# A helical minibinder against the response regulator MprA

The binder covered a largely nonpolar patch on two helices of the response regulator MprA from Rosistilla. Leucine, valine, cysteine and methionine formed the floor of this patch, with loops and charged side chains around its rim.

Target sequence: MFDDIDRDIDPKPNNVPTILIADDDRDLVAAMTRRITHLGFRVTIAHDALSALVLIKRDRPDMIVLDIHMPAGNGMCVLEMLRSEWAWSRIPVVVVSGAATAPMIQRVRDDNAHFVPKSTGMWPKLQHHITQTLAPPMPEPVTV

Starting binder, 65 residues: SEEEKEKEKKELEAIFSKLTAIRHRQFVELAKASKGGLSDEEIRKFLAGGQRMLEVYRELLEALQ

The two are predicted to dock like this:
Amino acid sequence: MFDDIDRDIDPKPNNVPTILIADDDRDLVAAMTRRITHLGFRVTIAHDALSALVLIKRDRPDMIVLDIHMPAGNGMCVLEMLRSEWAWSRIPVVVVSGAATAPMIQRVRDDNAHFVPKSTGMWPKLQHHITQTLAPPMPEPVTV
Amino acid sequence: SEEEKEKEKKELEAIFSKLTAIRHRQFVELAKASKGGLSDEEIRKFLAGGQRMLEVYRELLEALQ
Repeated sequence: MFDDIDRDIDPKPNNVPTILIADDDRDLVAAMTRRITHLGFRVTIAHDALSALVLIKRDRPDMIVLDIHMPAGNGMCVLEMLRSEWAWSRIPVVVVSGAATAPMIQRVRDDNAHFVPKSTGMWPKLQHHITQTLAPPMPEPVTV
Repeated sequence: SEEEKEKEKKELEAIFSKLTAIRHRQFVELAKASKGGLSDEEIRKFLAGGQRMLEVYRELLEALQ
């Protein structure tokens, strides 16, 4: 059952933006998720290109953090598909990579995406793009 | 419902087909840009990625059953 694929019956609580992380590095995804949820955003996760596109169709994210080097297809294929679909063509994308060449970085920018290297200092740069693009959510009250 | 399952299946097939076409075209462009042809490693990565994408597609289809 693909109940998670059809999210039309499960509305987002009170305009909290959702960030999709599409990356197969489980440790990095966990670290990014902790930091992004600490800022108050929701996170969805895909570990391959096809699963990412299925999630995007099901629950359109407000922003995508996209790894070029995912297995089963690289992130440049995902980026091209996003820009070719009118419903998805304006979703903000930040591409992350540990091994990008200058031509690859230029191709990312030509496709209206930002590039952040996977290196020391990745998080402050990624946080900058997130906060410049998305309005900060209101924190949910938590009672224990 | 049976109708919702069939719609989801067709949407998955459309996504898979378009992603496959983009992937193939980008690989052909790489091959044309590579004087002397693609390396064995580049070909092997392309084929392995295709096999993995088909495995994911089958898993997602199975979850719709």

All structures and effects described here were predicted by computation, and none was checked by experiment. Each mutant was made from and compared with the template, the best design up to that point. Replaced residues belong to the binder; other residues are the target's unless stated otherwise.

## The nonpolar floor and its edges

The first mutant changed lysine 18 to glutamate and methionine 53 to serine. The lysine had touched Met81, hydrogen-bonded to Ser84 and paired with Glu85; the methionine had met Leu50. Computed binding fell sharply, and no reliable pose emerged. An acid facing Glu85 may have turned attraction into repulsion.

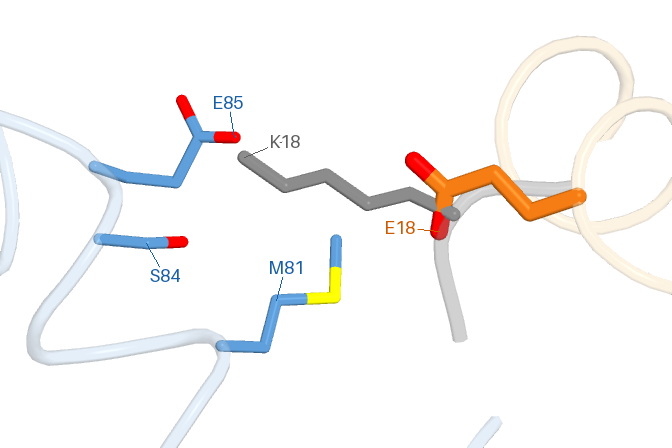
Lysine 18 (old, gray) to glutamate (new, orange), overlaid on the template pose beside target Met81, Ser84 and Glu85 (blue). In every panel, a dashed line is a polar contact in that particular model; the text follows the consensus of the predictions, so the two can differ.

Next came isoleucine 15 to alanine, arginine 25 to glutamine and tyrosine 57 to methionine. The isoleucine had lain against Leu53, Val54, Lys57 and Met81, the arginine against Glu80, and the tyrosine against Leu50. The set was expected to hurt greatly. Placement became uncertain, plausibly because both nonpolar bulk and a salt bridge were removed.

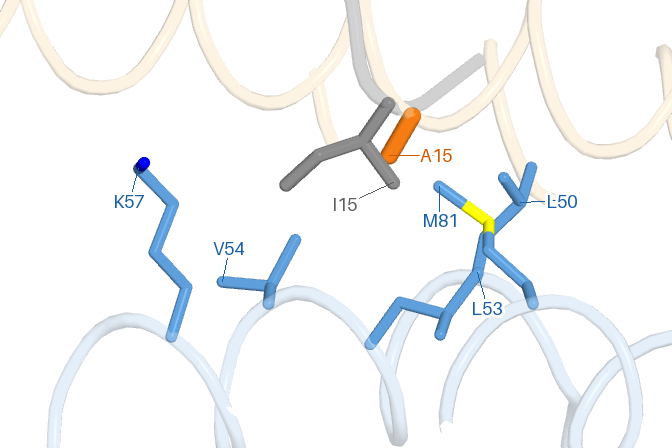
Isoleucine 15 to alanine, with Leu53, Val54, Lys57 and Met81.

Isoleucine 22 to tyrosine altered a contact with Cys77, Glu80 and Met81. It accompanied arginine 52 to valine, beside Ala72, and leucine 61 to tryptophan, outside the interface. Computed binding dropped steeply, leaving no dependable pose. Tyrosine may have been too large for the isoleucine's space.

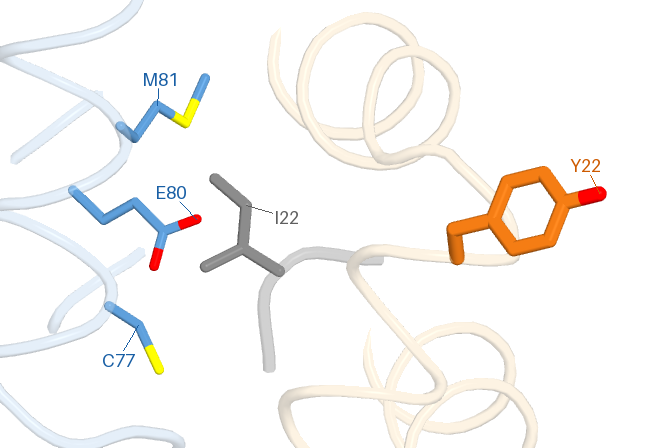
Isoleucine 22 to tyrosine, overlaid near Cys77, Glu80 and Met81.

On the binder's second helix, glycine 49 to phenylalanine and valine 56 to tyrosine replaced residues that had grazed Ala72 and rested on Asp48 and Leu50, respectively. Computed binding went far down. The binder adopted another pose, with the phenylalanine on Glu80, Met81 and Ser84 and the tyrosine on Arg107, suggesting that the original arrangement could not house both rings.

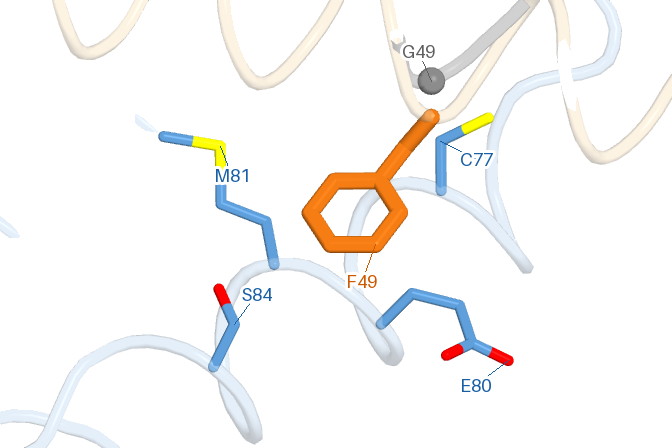
Glycine 49 to phenylalanine in the mutant's pose, with Glu80, Met81 and Ser84.

Lysine 18 to phenylalanine revisited the partner of Met81, Ser84 and Glu85, alongside leucine 64 to alanine and glutamine 65 to leucine at the unengaged end. These were expected to hurt badly. The ring kept only Met81, the pose shifted, and binder Ile15 lost Met81. Packing apparently could not substitute for the lysine's polar bonds.

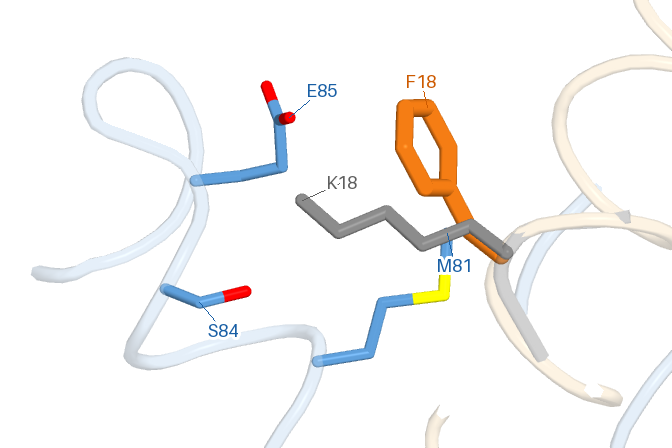
Lysine 18 to phenylalanine, with Met81, Ser84 and Glu85.

## The rim around Glu80

Arginine 25 to tyrosine and methionine 53 to tyrosine replaced partners of Glu80 and Leu50, respectively. A large fall in computed binding followed. The binder had no settled placement, perhaps through loss of the salt bridge or crowding near Leu50.

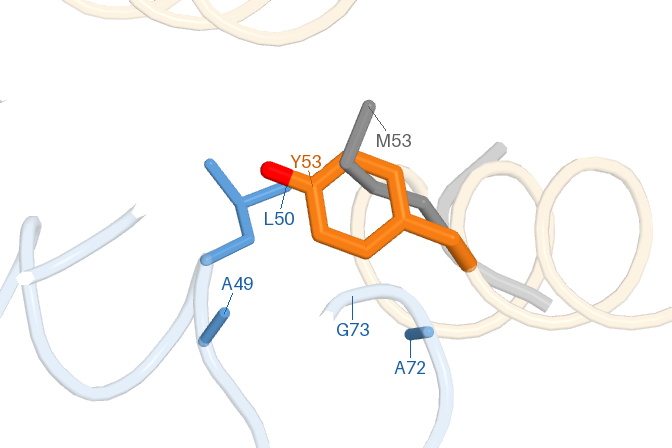
Methionine 53 to tyrosine, overlaid near Ala49, Leu50 and Ala72.

Another mutant combined glutamate 11 to glutamine, arginine 25 to isoleucine and glycine 49 to lysine. The originals had touched Lys57, paired with Glu80 and brushed Ala72, in that order. Computed binding went down heavily, and the pose was unresolved. Removing two charges complementary to the rim was a possible cause.

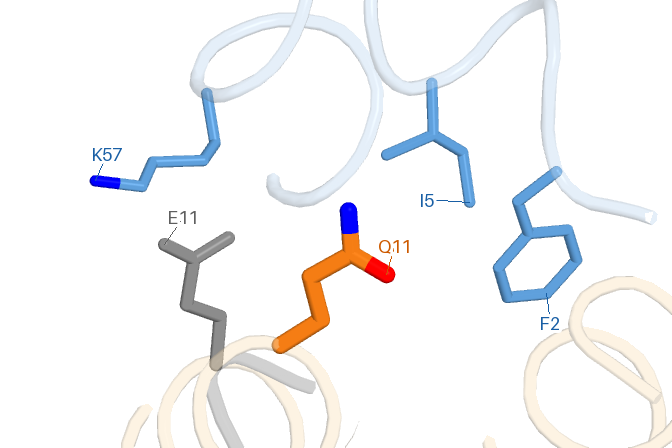
Glutamate 11 to glutamine, overlaid near target Phe2, Ile5 and Lys57.

Glutamine 26 to aspartate changed a residue that had touched Met76 and Cys77 and hydrogen-bonded to Glu80 and the Met76 backbone. With it came tyrosine 57 to histidine, at Leu50, and glutamine 65 to leucine, at the free end. The combination was expected to hurt. Aspartate only skimmed Cys77 and histidine Leu50, while binder Ile15 and Arg23 lost Met81 and Cys77, respectively. A short acid probably made a poor neighbor for Glu80.

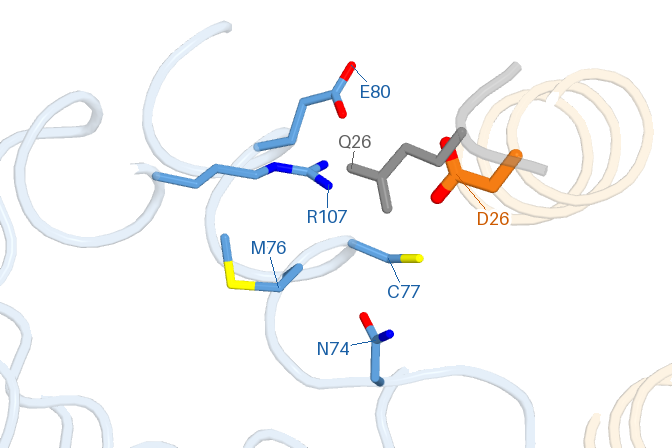
Glutamine 26 to aspartate, with Met76, Cys77 and Glu80.

## The helix bearing Leu50 and Lys57

Lysine 5 to aspartate, away from the target, was combined with glutamate 11 to arginine, at Lys57, and phenylalanine 16 to tyrosine, at Leu50. Computed binding plunged, and no trustworthy pose remained. The arginine may have repelled Lys57, or the added hydroxyl may have suited Leu50 poorly.

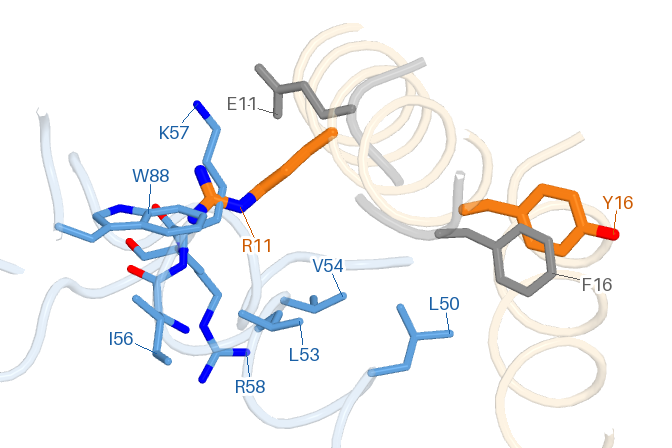
Glutamate 11 to arginine and phenylalanine 16 to tyrosine, overlaid near Leu50, Val54 and Lys57.

Lysine 5 to proline came with isoleucine 15 to glutamine; only the isoleucine had engaged the target, at Leu53, Val54, Lys57 and Met81. The pair was expected to hurt severely. Contacts could not be assigned reliably. An amide is costly to bury, and proline might also have disturbed the helix.

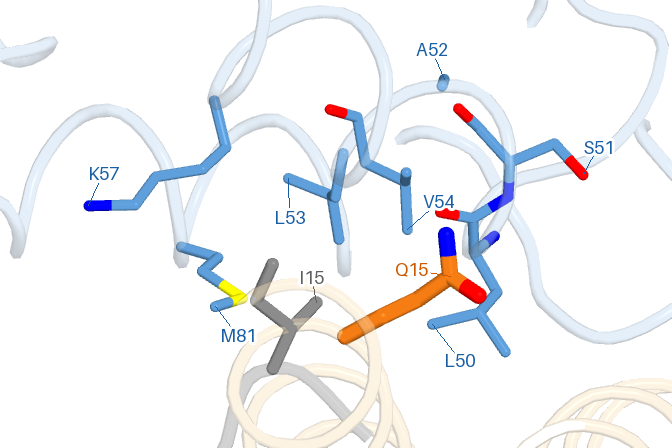
Isoleucine 15 to glutamine, overlaid near Leu53, Val54 and Met81.

Leucine 19 to glycine removed a side chain seated among Ala49, Leu50, Leu53 and Cys77, while glutamate 8 to glutamine and leucine 61 to isoleucine changed positions without steady partners. Computed binding fell a long way. In a different pose, the glutamine bonded to the Ala100 backbone and the glycine hardly reached Ala72. The binder had probably lost a central anchor.

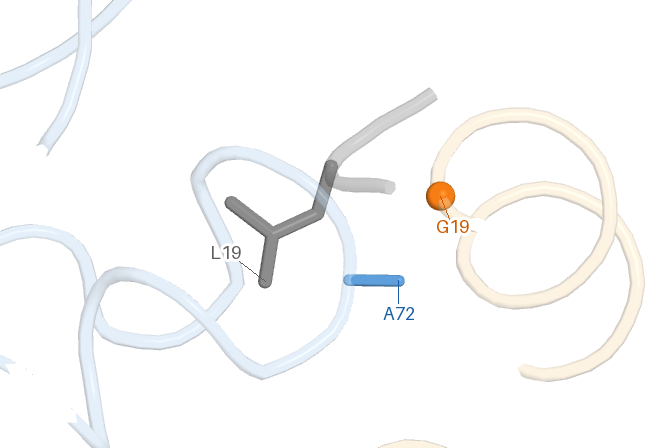
Leucine 19 to glycine in the mutant's pose, with Ala72.

Arginine 23 to leucine, leucine 60 to alanine and leucine 64 to lysine followed. The first position had touched Cys77, the second Leu50, and the third nothing consistently. Computed binding declined greatly. The new leucine retained Cys77, but alanine lost contact, lysine approached Arg58, and binder Gln26 lost its bond to Met76. Reduced packing and charge repulsion both likely contributed.

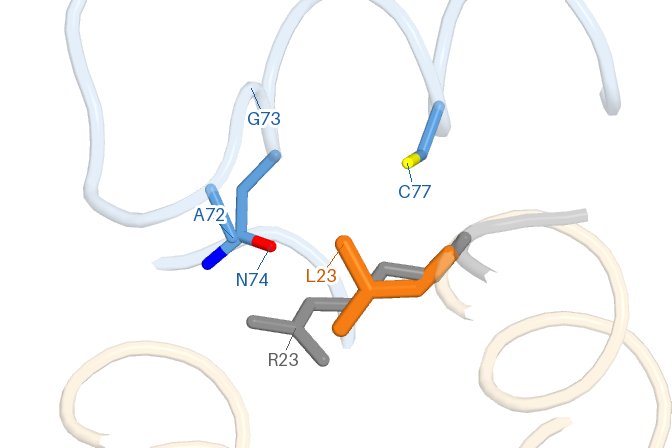
Arginine 23 to leucine, with Asn74 and Cys77.

## The surfaces near Cys77 and Val54

Glutamine 26 to arginine and leucine 60 to phenylalanine replaced the neighbor of Met76, Cys77 and Glu80 and a partner of Leu50. Computed binding went up, and this mutant became the template. Arginine traded the hydrogen bonds for a salt bridge to Glu80, despite nearby Arg107, while phenylalanine lay on Ser51 and Val54. Either the charge pairing or the broader packing could have explained the gain.

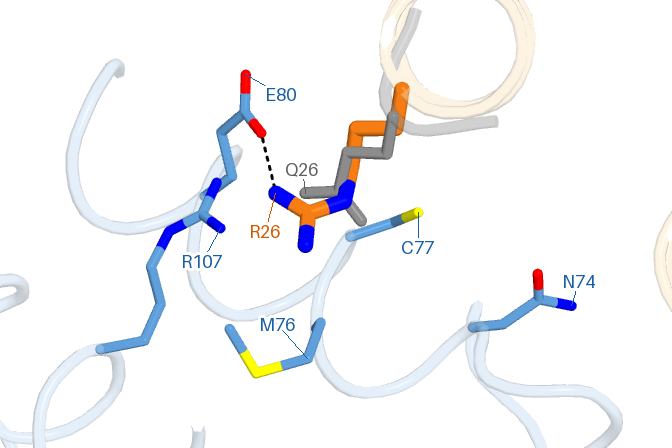
Glutamine 26 to arginine, with Met76, Cys77, Glu80 and Arg107.

Arginine 23 to phenylalanine, arginine 26 to phenylalanine and glycine 49 to glutamine were then introduced. Both arginines had touched Cys77, the latter also Met76 and Glu80, and the glycine had grazed Ala72. The replacements were expected to hurt substantially. No clear pose formed, possibly because two rings fitted this polar edge badly.

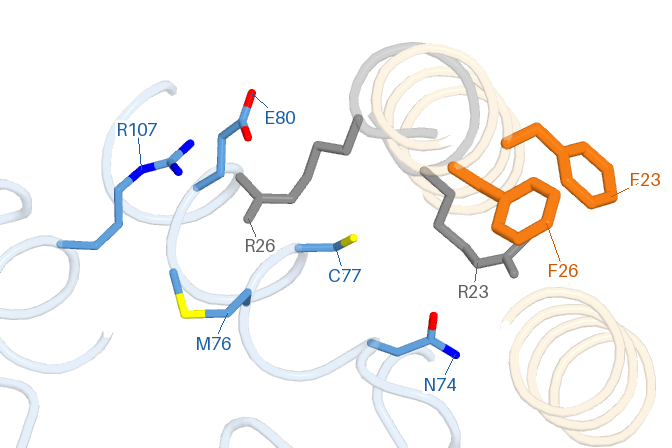
Arginines 23 and 26 to phenylalanine, overlaid near Asn74, Cys77 and Glu80.

Arginine 26 to methionine removed a charge paired with Glu80, and valine 56 to alanine shortened a residue on Asp48 and Leu50. Computed binding went down. Methionine still touched Met76, Cys77 and Glu80, and alanine kept Leu50, but binder Leu19 and Met53 lost Leu50. New contacts with Pro71 and Asn74 apparently did not repay the missing salt bridge and packing.

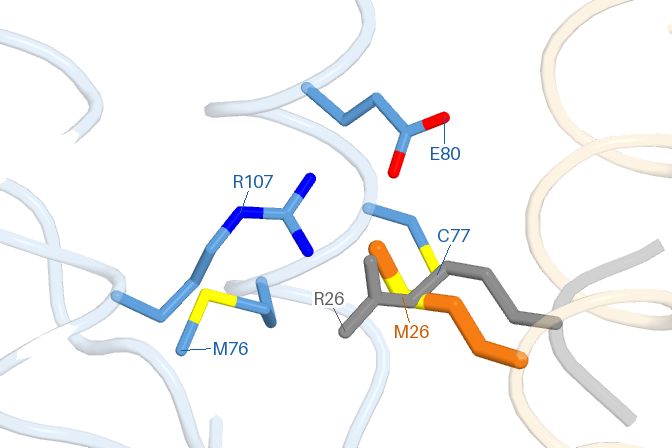
Arginine 26 to methionine, with Met76, Cys77 and Glu80.

## The region around Asp48 and Leu50

Glutamate 11 to aspartate, arginine 52 to leucine and glutamate 55 to lysine came together. In the template, the first had touched Lys57, the second had just reached Asp48, and the third had no steady partner. The set was expected to help and was carried forward. Aspartate kept Lys57, and leucine settled against Asp48 and Pro71. Binder Arg23 gained packing on Asn74, although binder Met53 and Tyr57 left Leu50 and binder Lys7 neared target Lys57. The leucine's fit was a plausible cause, but no mutant isolated it.

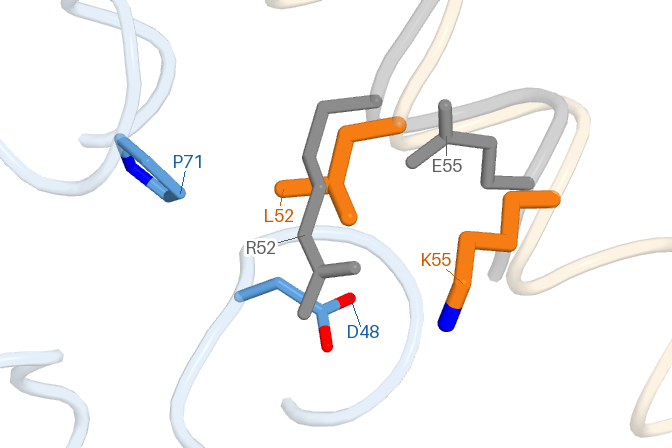
Arginine 52 to leucine and glutamate 55 to lysine, with Asp48 and Pro71.

Leucine 19 to valine changed the residue among Ala49, Leu50, Leu53 and Cys77, and valine 56 to isoleucine enlarged the one on Asp48 and Leu50. Computed binding decreased. Isoleucine kept both partners, whereas valine reached only Leu53. Among other adjustments, binder Arg23 lost Asn74. Valine was probably too short to span the floor.

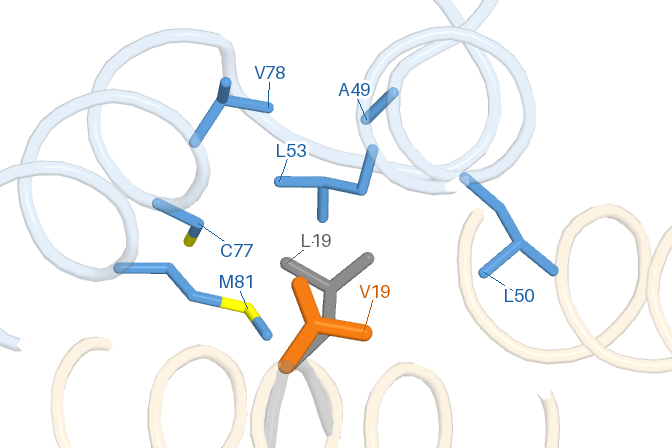
Leucine 19 to valine, with Ala49, Leu50, Leu53 and Cys77.

## The interface as a whole

The best design carried glutamate 11 to aspartate, glutamine 26 to arginine, arginine 52 to leucine, glutamate 55 to lysine and leucine 60 to phenylalanine.

Final sequence: SEEEKEKEKKDLEAIFSKLTAIRHRRFVELAKASKGGLSDEEIRKFLAGGQLMLKVYREFLEALQ

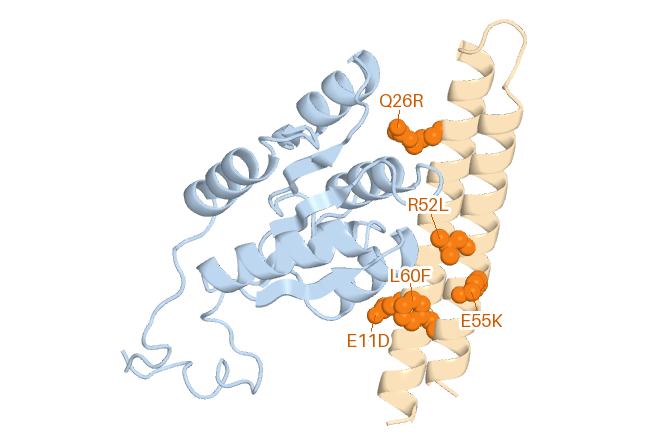
The final complex, with the target pale blue, the binder pale orange and the replaced side chains as orange spheres.

The predictions favored a nonpolar stripe of binder Ile15, Phe16, Leu19 and Ile22 across target Leu50, Leu53, Cys77 and Met81, supported by Leu52, Val56 and Phe60 on the binder's second helix. At the rim they favored complementary polar residues: binder Lys18 for Ser84 and Glu85, binder Arg25 and Arg26 for Glu80, binder Arg23 for Asn74, and an acid at position 11 near Lys57.

Because replacements always came in groups, these individual preferences remained inferences. The predictions argued against shrinking the stripe or making it polar, removing or reversing the complementary rim charges, and introducing aromatic rings at binder positions 22, 49, 53 or 56.